Interviewer: What chemical problem does this site pose?

Designer: The target, a protein tyrosine phosphatase family protein from Gammaproteobacteria, presents hydrophobic helices and loops dotted with charges. A minibinder must cover the oily surface while accommodating those charges. All structures here, and all verdicts on whether binding rises, falls or holds, are computed rather than measured.

Interviewer: The target is: MDAENIHQVFDWLWTSGQLSEKDIARLKELGIEAVINLAPTTASNALSGEAEFVSRQGIDYIRIPVAWEQPELHRLMQFFRTLEAYQERNVWVHCAKNMRVSVFIYLYRRLCLLESE

The starting binder is: SDDDEEEAEAIRRADRYLRAFFELLEELEENRTGDVNPDSFHERMMSSSDEESRRLAEVLRAAIERARRRRRR

In silico complex, binder last:
């Protein structure tokens, strides 16, 4: 895998930075059923044609672009609803370097899964 | 209307709180050479020494609940 900062958070949840075309070709063998991309299309390491590469694998592709300089609450809320829609499915969430994803997953665990201390 | 302006201000406030988490992550990355991932960020935010992140999360929770109630009308 070429992606930076690959990290499996749960048995069903994988996270990383930008996926390469080679990475995408391996998602089906890993049992991935959906890819959620939080990076804007203007990210310097964005992969041209990513949606097509993922869809050719029979994998759902969802873009929820999150602006680094001014992230918006409605994107976070959309992300939460999307994860809930993919319950019991294997999901890969990525952005440019797993930074936006790290914040969003922390908030998902804190606010949706009620992971208290 | 007054309701529209109040909603717009609430959204702007929630966006600022979300941005604050991105700023906290930037600070943590600048102070480390280690990996940034959802578990390492989560552990840092849940530590007792990171009280500000807990307050921000609770304010953000309230903003989300208010936005959900408004959409159901």
């Amino acid at each position: 895998m070429d992606a930076e900062n690959i990290h499996q958070v749960f048995d069903w949840l994988w996270t990383s930075g930008q996926l390469s075309e080679k990475d995408i070709a391996r998602l089906k063998e890993l049992g991935i059923e959906a890819v959620i991309n939080l990076a804007p299309t203007t990210a310097s390491n964005a992969l041209s044609g990513e949606a097509e590469f993922v869809s050719r694998q029979g994998i759902d592709y969802i873009r929820i672009p999150v602006a680094w300089e001014q992230p918006e609450l409605h994107r976070l809320m959309q992300f939460f609803r999307t994860l809930e829609a993919y319950q019991e499915r294997n999901v890969w969430v990525h952005c440019a370097k797993n930074m936006r994803v790290s914040v969003f997953i922390y908030l998902y665990r804190r606010l949706c899964l009620l992971e208290s201390e | 209307s007054d309701d529209d302006e109040e909603e717009a201000e609430a959204i702007r406030r929630a966006d600022r709180y979300l941005r604050a988490f991105f700023e906290l992550l930037e600070e943590l990355e600048e102070n480390r050479t280690g990996d940034v991932n959802p578990d390492s960020f989560h552990e840092r935010m849940m530590s007792s020494s990171d009280e500000e992140s807990r307050r921000l999360a609770e304010v953000l929770r309230a903003a989300i609940e208010r936005a959900r109630r408004r959409r159901r009308r």

The first design changes F to S at position 21, L to R at 25 and N to S at 37. What happens?

Designer: Predicted affinity is much lower, with no reliable binding mode. The binder's F21 originally rests against target Y106 and L107, L25 against M99 and V103, and N37 against H7. Losing hydrophobic cover may matter, but the mutations cannot be separated.

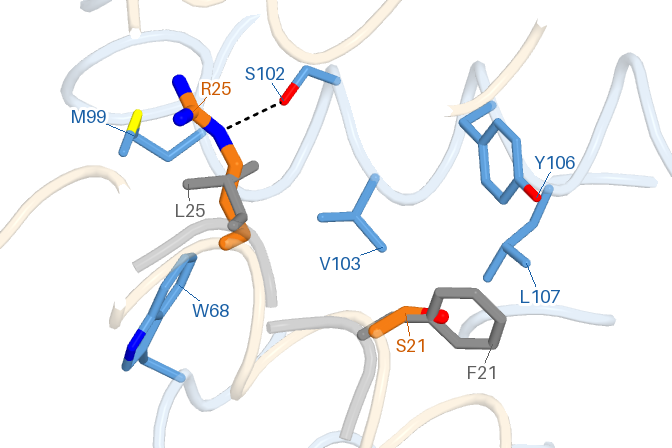
Position 21 (F to S) and position 25 (L to R) near M99, V103 and Y106, with old side chains gray, new ones orange and target residues blue. The close-ups each come from a single predicted structure, whose polar contacts are dashed; a bond that most other predictions lack is treated as absent in the text.

Interviewer: And H to Y at position 42, in helix 2?

Designer: The complex becomes uncertain, and predicted affinity is far lower. H42 lies against target Y106 and R109, where a larger ring may not fit.

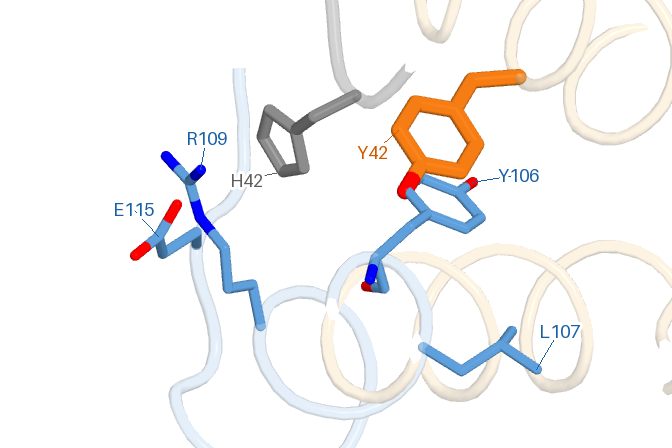
H to Y at position 42, overlaid on the earlier pose, near target Y106 and R109.

Interviewer: What about F to W at position 22, in helix 1?

Designer: Predicted affinity is much lower, without a dependable pose. F22 sits among target V66, W68, P71, R100, V103 and F104, a pocket probably too tight for tryptophan.

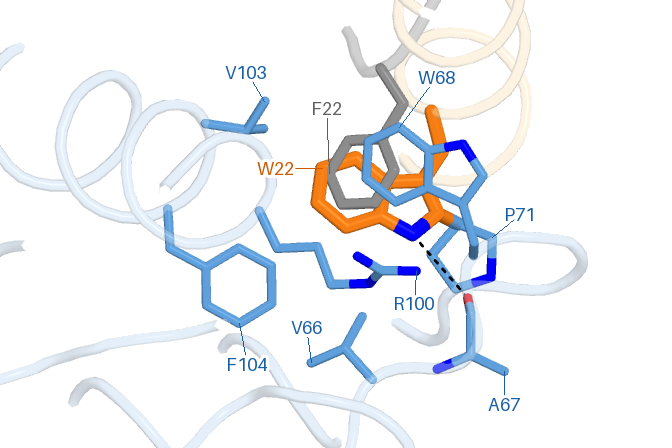
F to W at position 22, among target W68, P71 and F104.

Interviewer: Next come R to Y at position 19, F to Y at 22 and D to N at 39.

Designer: They leave predicted affinity far lower and the placement unresolved. R19 and D39 can no longer form their salt bridges to target E69 and R109, and position 22 would bring a hydroxyl into a largely hydrophobic pocket. Any of these could contribute.

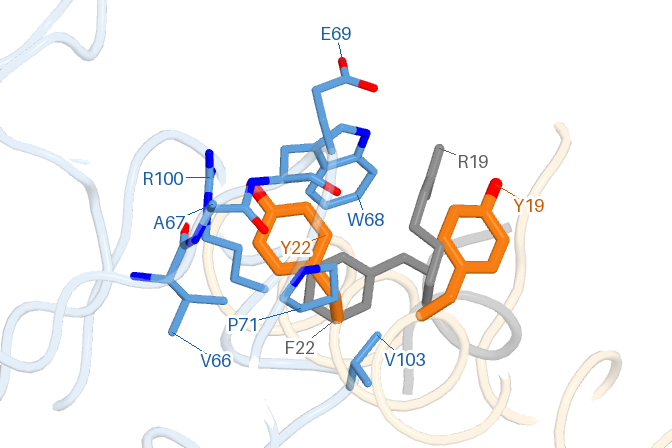
Position 22 (F to Y) and position 19 (R to Y), overlaid on the earlier pose, near target W68, E69 and P71.

Interviewer: How about A to G at position 14, L to Q at 25 and A to P at 63?

Designer: Predicted affinity is about the same, so the starting binder stays. G14 loses most contact with target L73, which position 63 only grazes either way. Q25 still meets target M99 and V103, adding W68 and a hydrogen bond to M99's backbone, while R19's salt bridge disappears. Gains and losses may cancel.

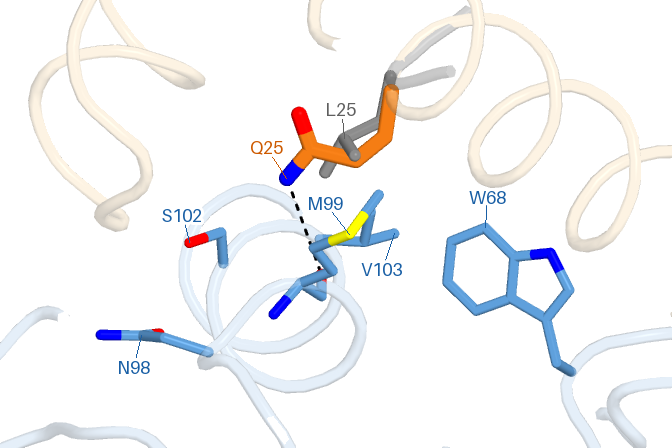
L to Q at position 25, near target W68, M99 and V103.

Interviewer: And N to R at position 37, in the loop before helix 2?

Designer: Much lower predicted affinity results, with no trustworthy pose. N37 nestles against target H7, where a long, positive side chain may be hard to accommodate.

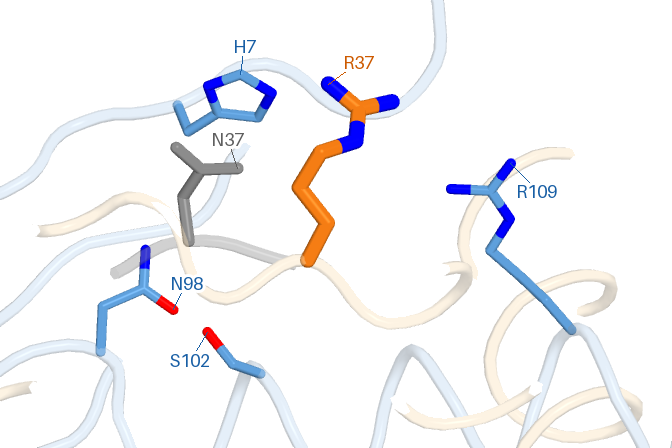
N to R at position 37, overlaid on the earlier pose, near target H7 and N98.

Interviewer: What of F to Y at position 21, A to S at 57 and E to F at 58?

Designer: Predicted affinity is far lower, and docking is doubtful. Tyrosine would add a hydroxyl near target Y106 and L107. In helix 3, A57 only brushes the target and E58 has no persistent contact, but neither mutation can be excluded as a cause.

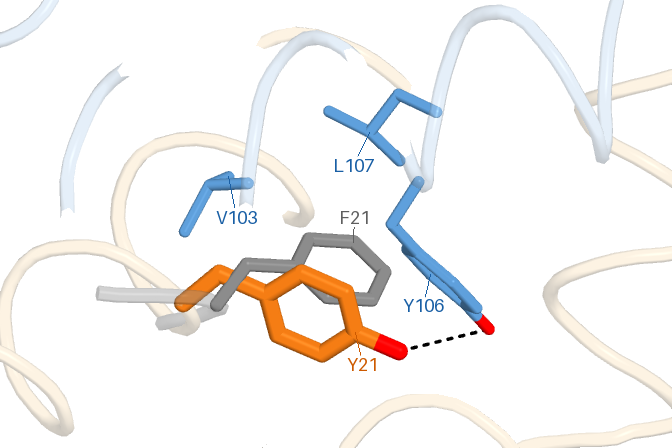
F to Y at position 21, near target V103, Y106 and L107.

Interviewer: Then P to W at position 38, early in helix 2?

Designer: Predicted affinity is much lower. P38 fits among target H7, V9, T15, N98, S102 and I105. Tryptophan loses T15 and N98, and the binder's N37 leaves H7, suggesting that the hollow suits a compact residue.

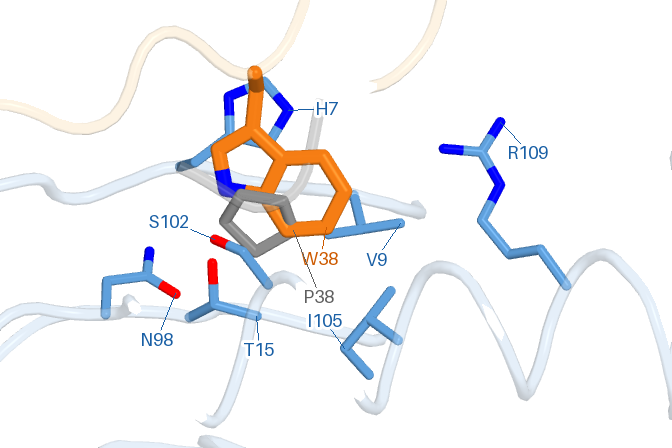
P to W at position 38, with the old binder overlaid on the new pose, near target H7, V9 and I105.

Interviewer: Now E to I at position 26, P to I at 38 and H to D at 42.

Designer: No convincing complex emerges, and predicted affinity is far lower. Isoleucine cannot make E26's hydrogen bond to target W68, and the other mutations alter positions already shown to be sensitive. Their individual effects are unknown.

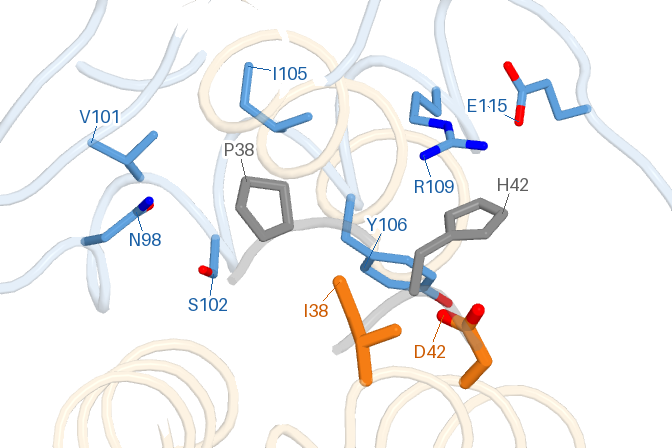
Position 38 (P to I) and position 42 (H to D), overlaid on the earlier pose, near target I105, Y106 and R109.

Interviewer: What does R to E at position 68, in helix 3, do?

Designer: Predicted affinity is higher, making this the best design so far. The binder's R68 only skims target M77 and F80, whereas glutamate forms a salt bridge with target R81. That charge pairing likely explains the gain.

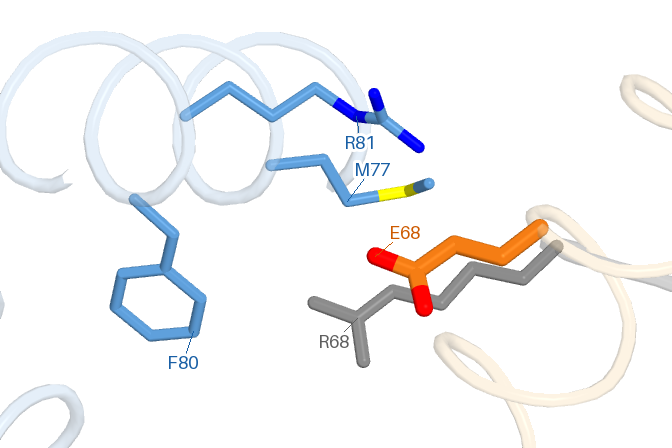
R to E at position 68, near target M77, F80 and R81.

Interviewer: On that background, F to T at position 21, V to I at 36 and A to L at 57?

Designer: Together they give higher predicted affinity, and all carry forward. T21 trades target Y106 and L107 for V103. I36 stays against M99, though the backbone hydrogen bond to target N5 is lost. L57 keeps target R110 and adds L111, which the binder's L60 now also reaches. No single mutation earns the credit, but position 21 evidently need not be aromatic.

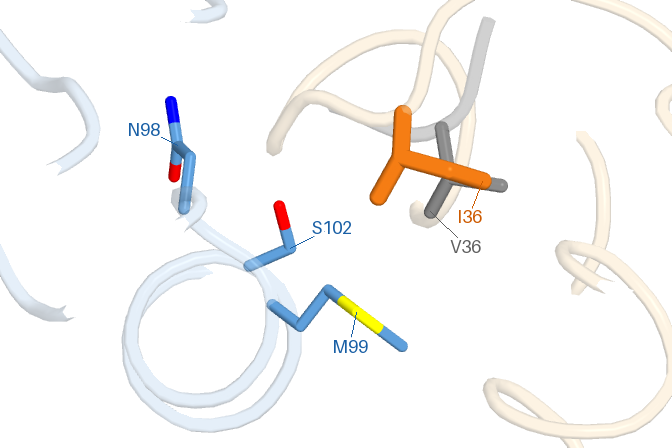
V to I at position 36, near target N98, M99 and S102.

Interviewer: And L to I at position 18, L to K at 25 and N to D at 37?

Designer: Predicted affinity is lower than for the best design so far. I18 extends from target P71 to L73 and L76, and K25 adds S102. However, lysine puts a charge beside hydrophobic M99 and V103, and position 37 loses its backbone hydrogen bond to S102. Either might outweigh the added contact.

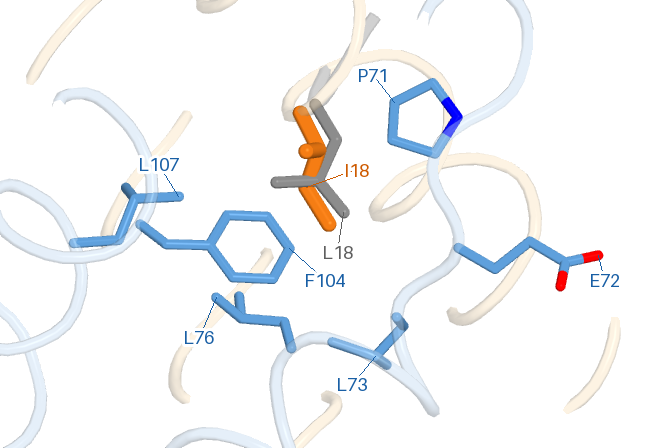
L to I at position 18, near target P71, L73 and L76.

Interviewer: What about F to N at position 41, I to W at 64 and R to Y at 71?

Designer: Predicted affinity is much lower, with no credible pose. Asparagine removes the ring covering target S102, V103 and Y106, while tryptophan may crowd I64's place against L73, M77 and F80. Removing R71's charge near target R81 does not rescue the combination.

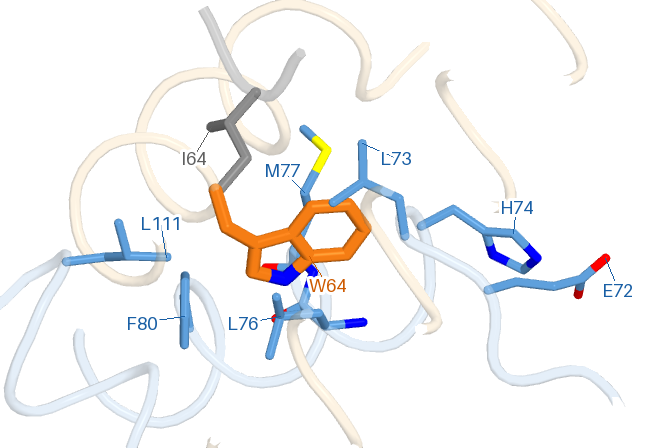
I to W at position 64, overlaid on the earlier pose, near target L73, M77 and F80.

Interviewer: How does M to R at position 46, in helix 2, fare?

Designer: Predicted affinity is essentially unchanged, and methionine stays. M46 touches target R110 and E117; arginine keeps only E117, without forming a salt bridge.

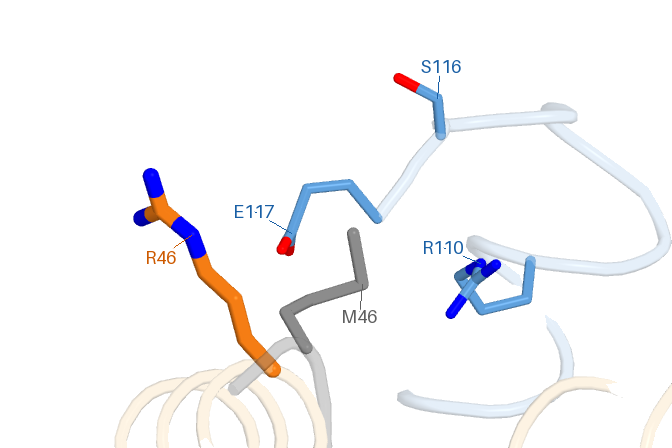
M to R at position 46, near target R110 and E117.

Interviewer: And R to I at position 71?

Designer: Predicted affinity holds about level, so it is not adopted. Isoleucine removes the like charge near target R81 but makes no lasting contact. That repulsion seems to cost little.

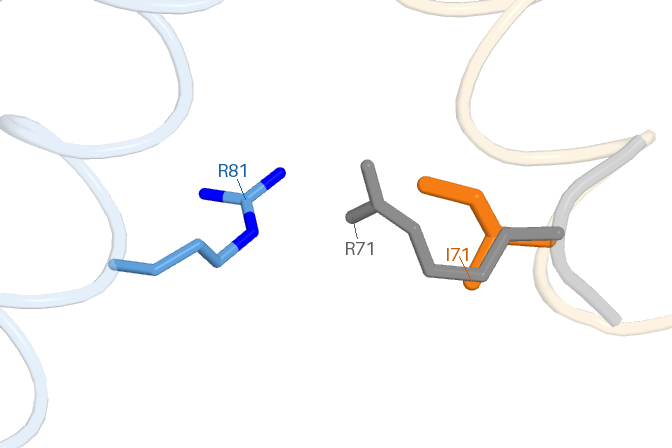
R to I at position 71, near target R81.

Interviewer: What about L to F at position 25, in helix 1?

Designer: This becomes the best design so far, with higher predicted affinity. Phenylalanine keeps target M99 and V103 and adds W68 and S102, plausibly filling this patch better without introducing charge. The binder's T21 also gains target L107, although R19's hydrogen bond to E69's backbone and L60's contact with L111 go.

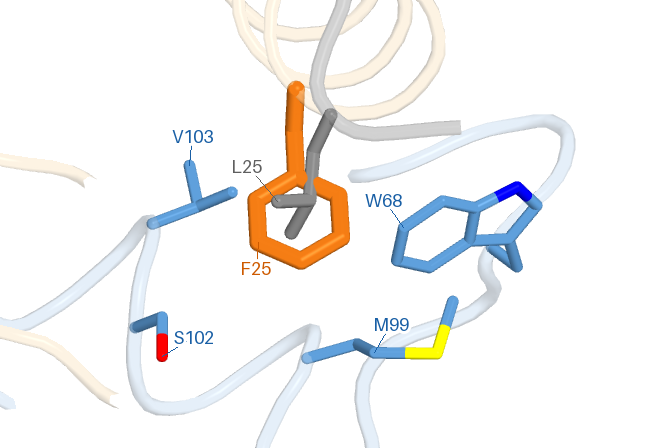
L to F at position 25, among target W68, M99, S102 and V103.

Interviewer: And S to M at position 53, in helix 3?

Designer: Predicted affinity is far lower. S53 has no regular target contact; methionine reaches target Y106, while the binder's F22 loses R100. These small shifts do not explain so large a drop.

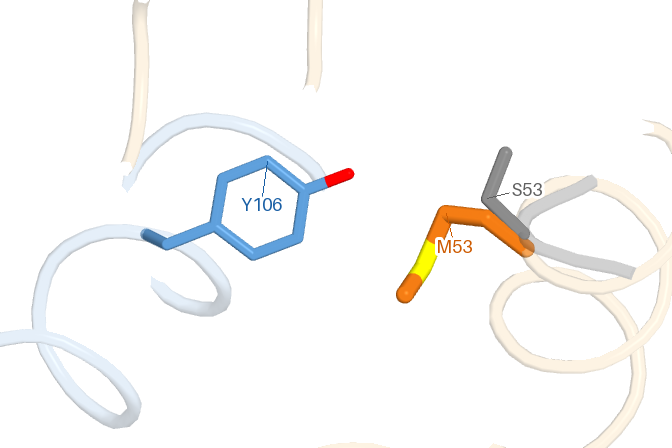
S to M at position 53, near target Y106.

Interviewer: Which design is best overall?

Designer: The one carrying T21, F25, I36, L57 and E68. Its predicted affinity is much higher than the starting binder's, and its interface is confidently modelled.

Its sequence is: SDDDEEEAEAIRRADRYLRATFELFEELEENRTGDINPDSFHERMMSSSDEESRRLLEVLRAAIERAERRRRR

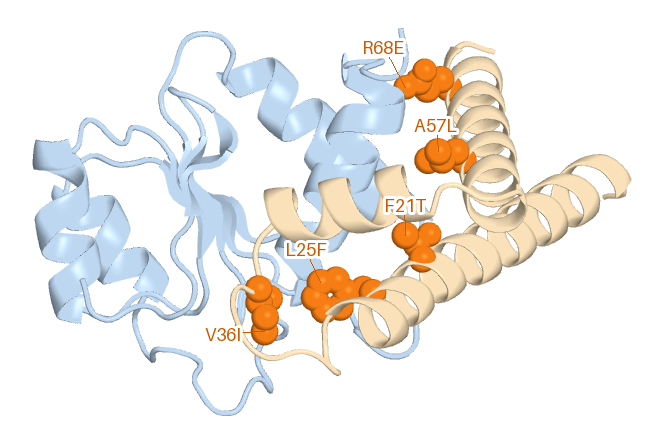
The final complex, target pale blue and binder pale orange, with side chains differing from the start as orange spheres.

Interviewer: So what does this target want?

Designer: The predictions favor a closely fitted hydrophobic core: binder F22 in the pocket by target P71 and F104, F25 over M99 and V103, and compact P38 by V9 and I105. Binder F41 and I64 extend that cover, though they were changed only in combination, as were T21, I36 and L57.

Around the core, the predictions favor keeping N37 against target H7 and H42 against Y106, and placing an acid at binder position 68 opposite R81. The retained R19 and D39 pair with target E69 and R109, and E26 hydrogen-bonds to W68.

They argue against bulkier residues at binder positions 22, 37, 38 and 42, methionine at 53 and, less certainly, positive charge at 25.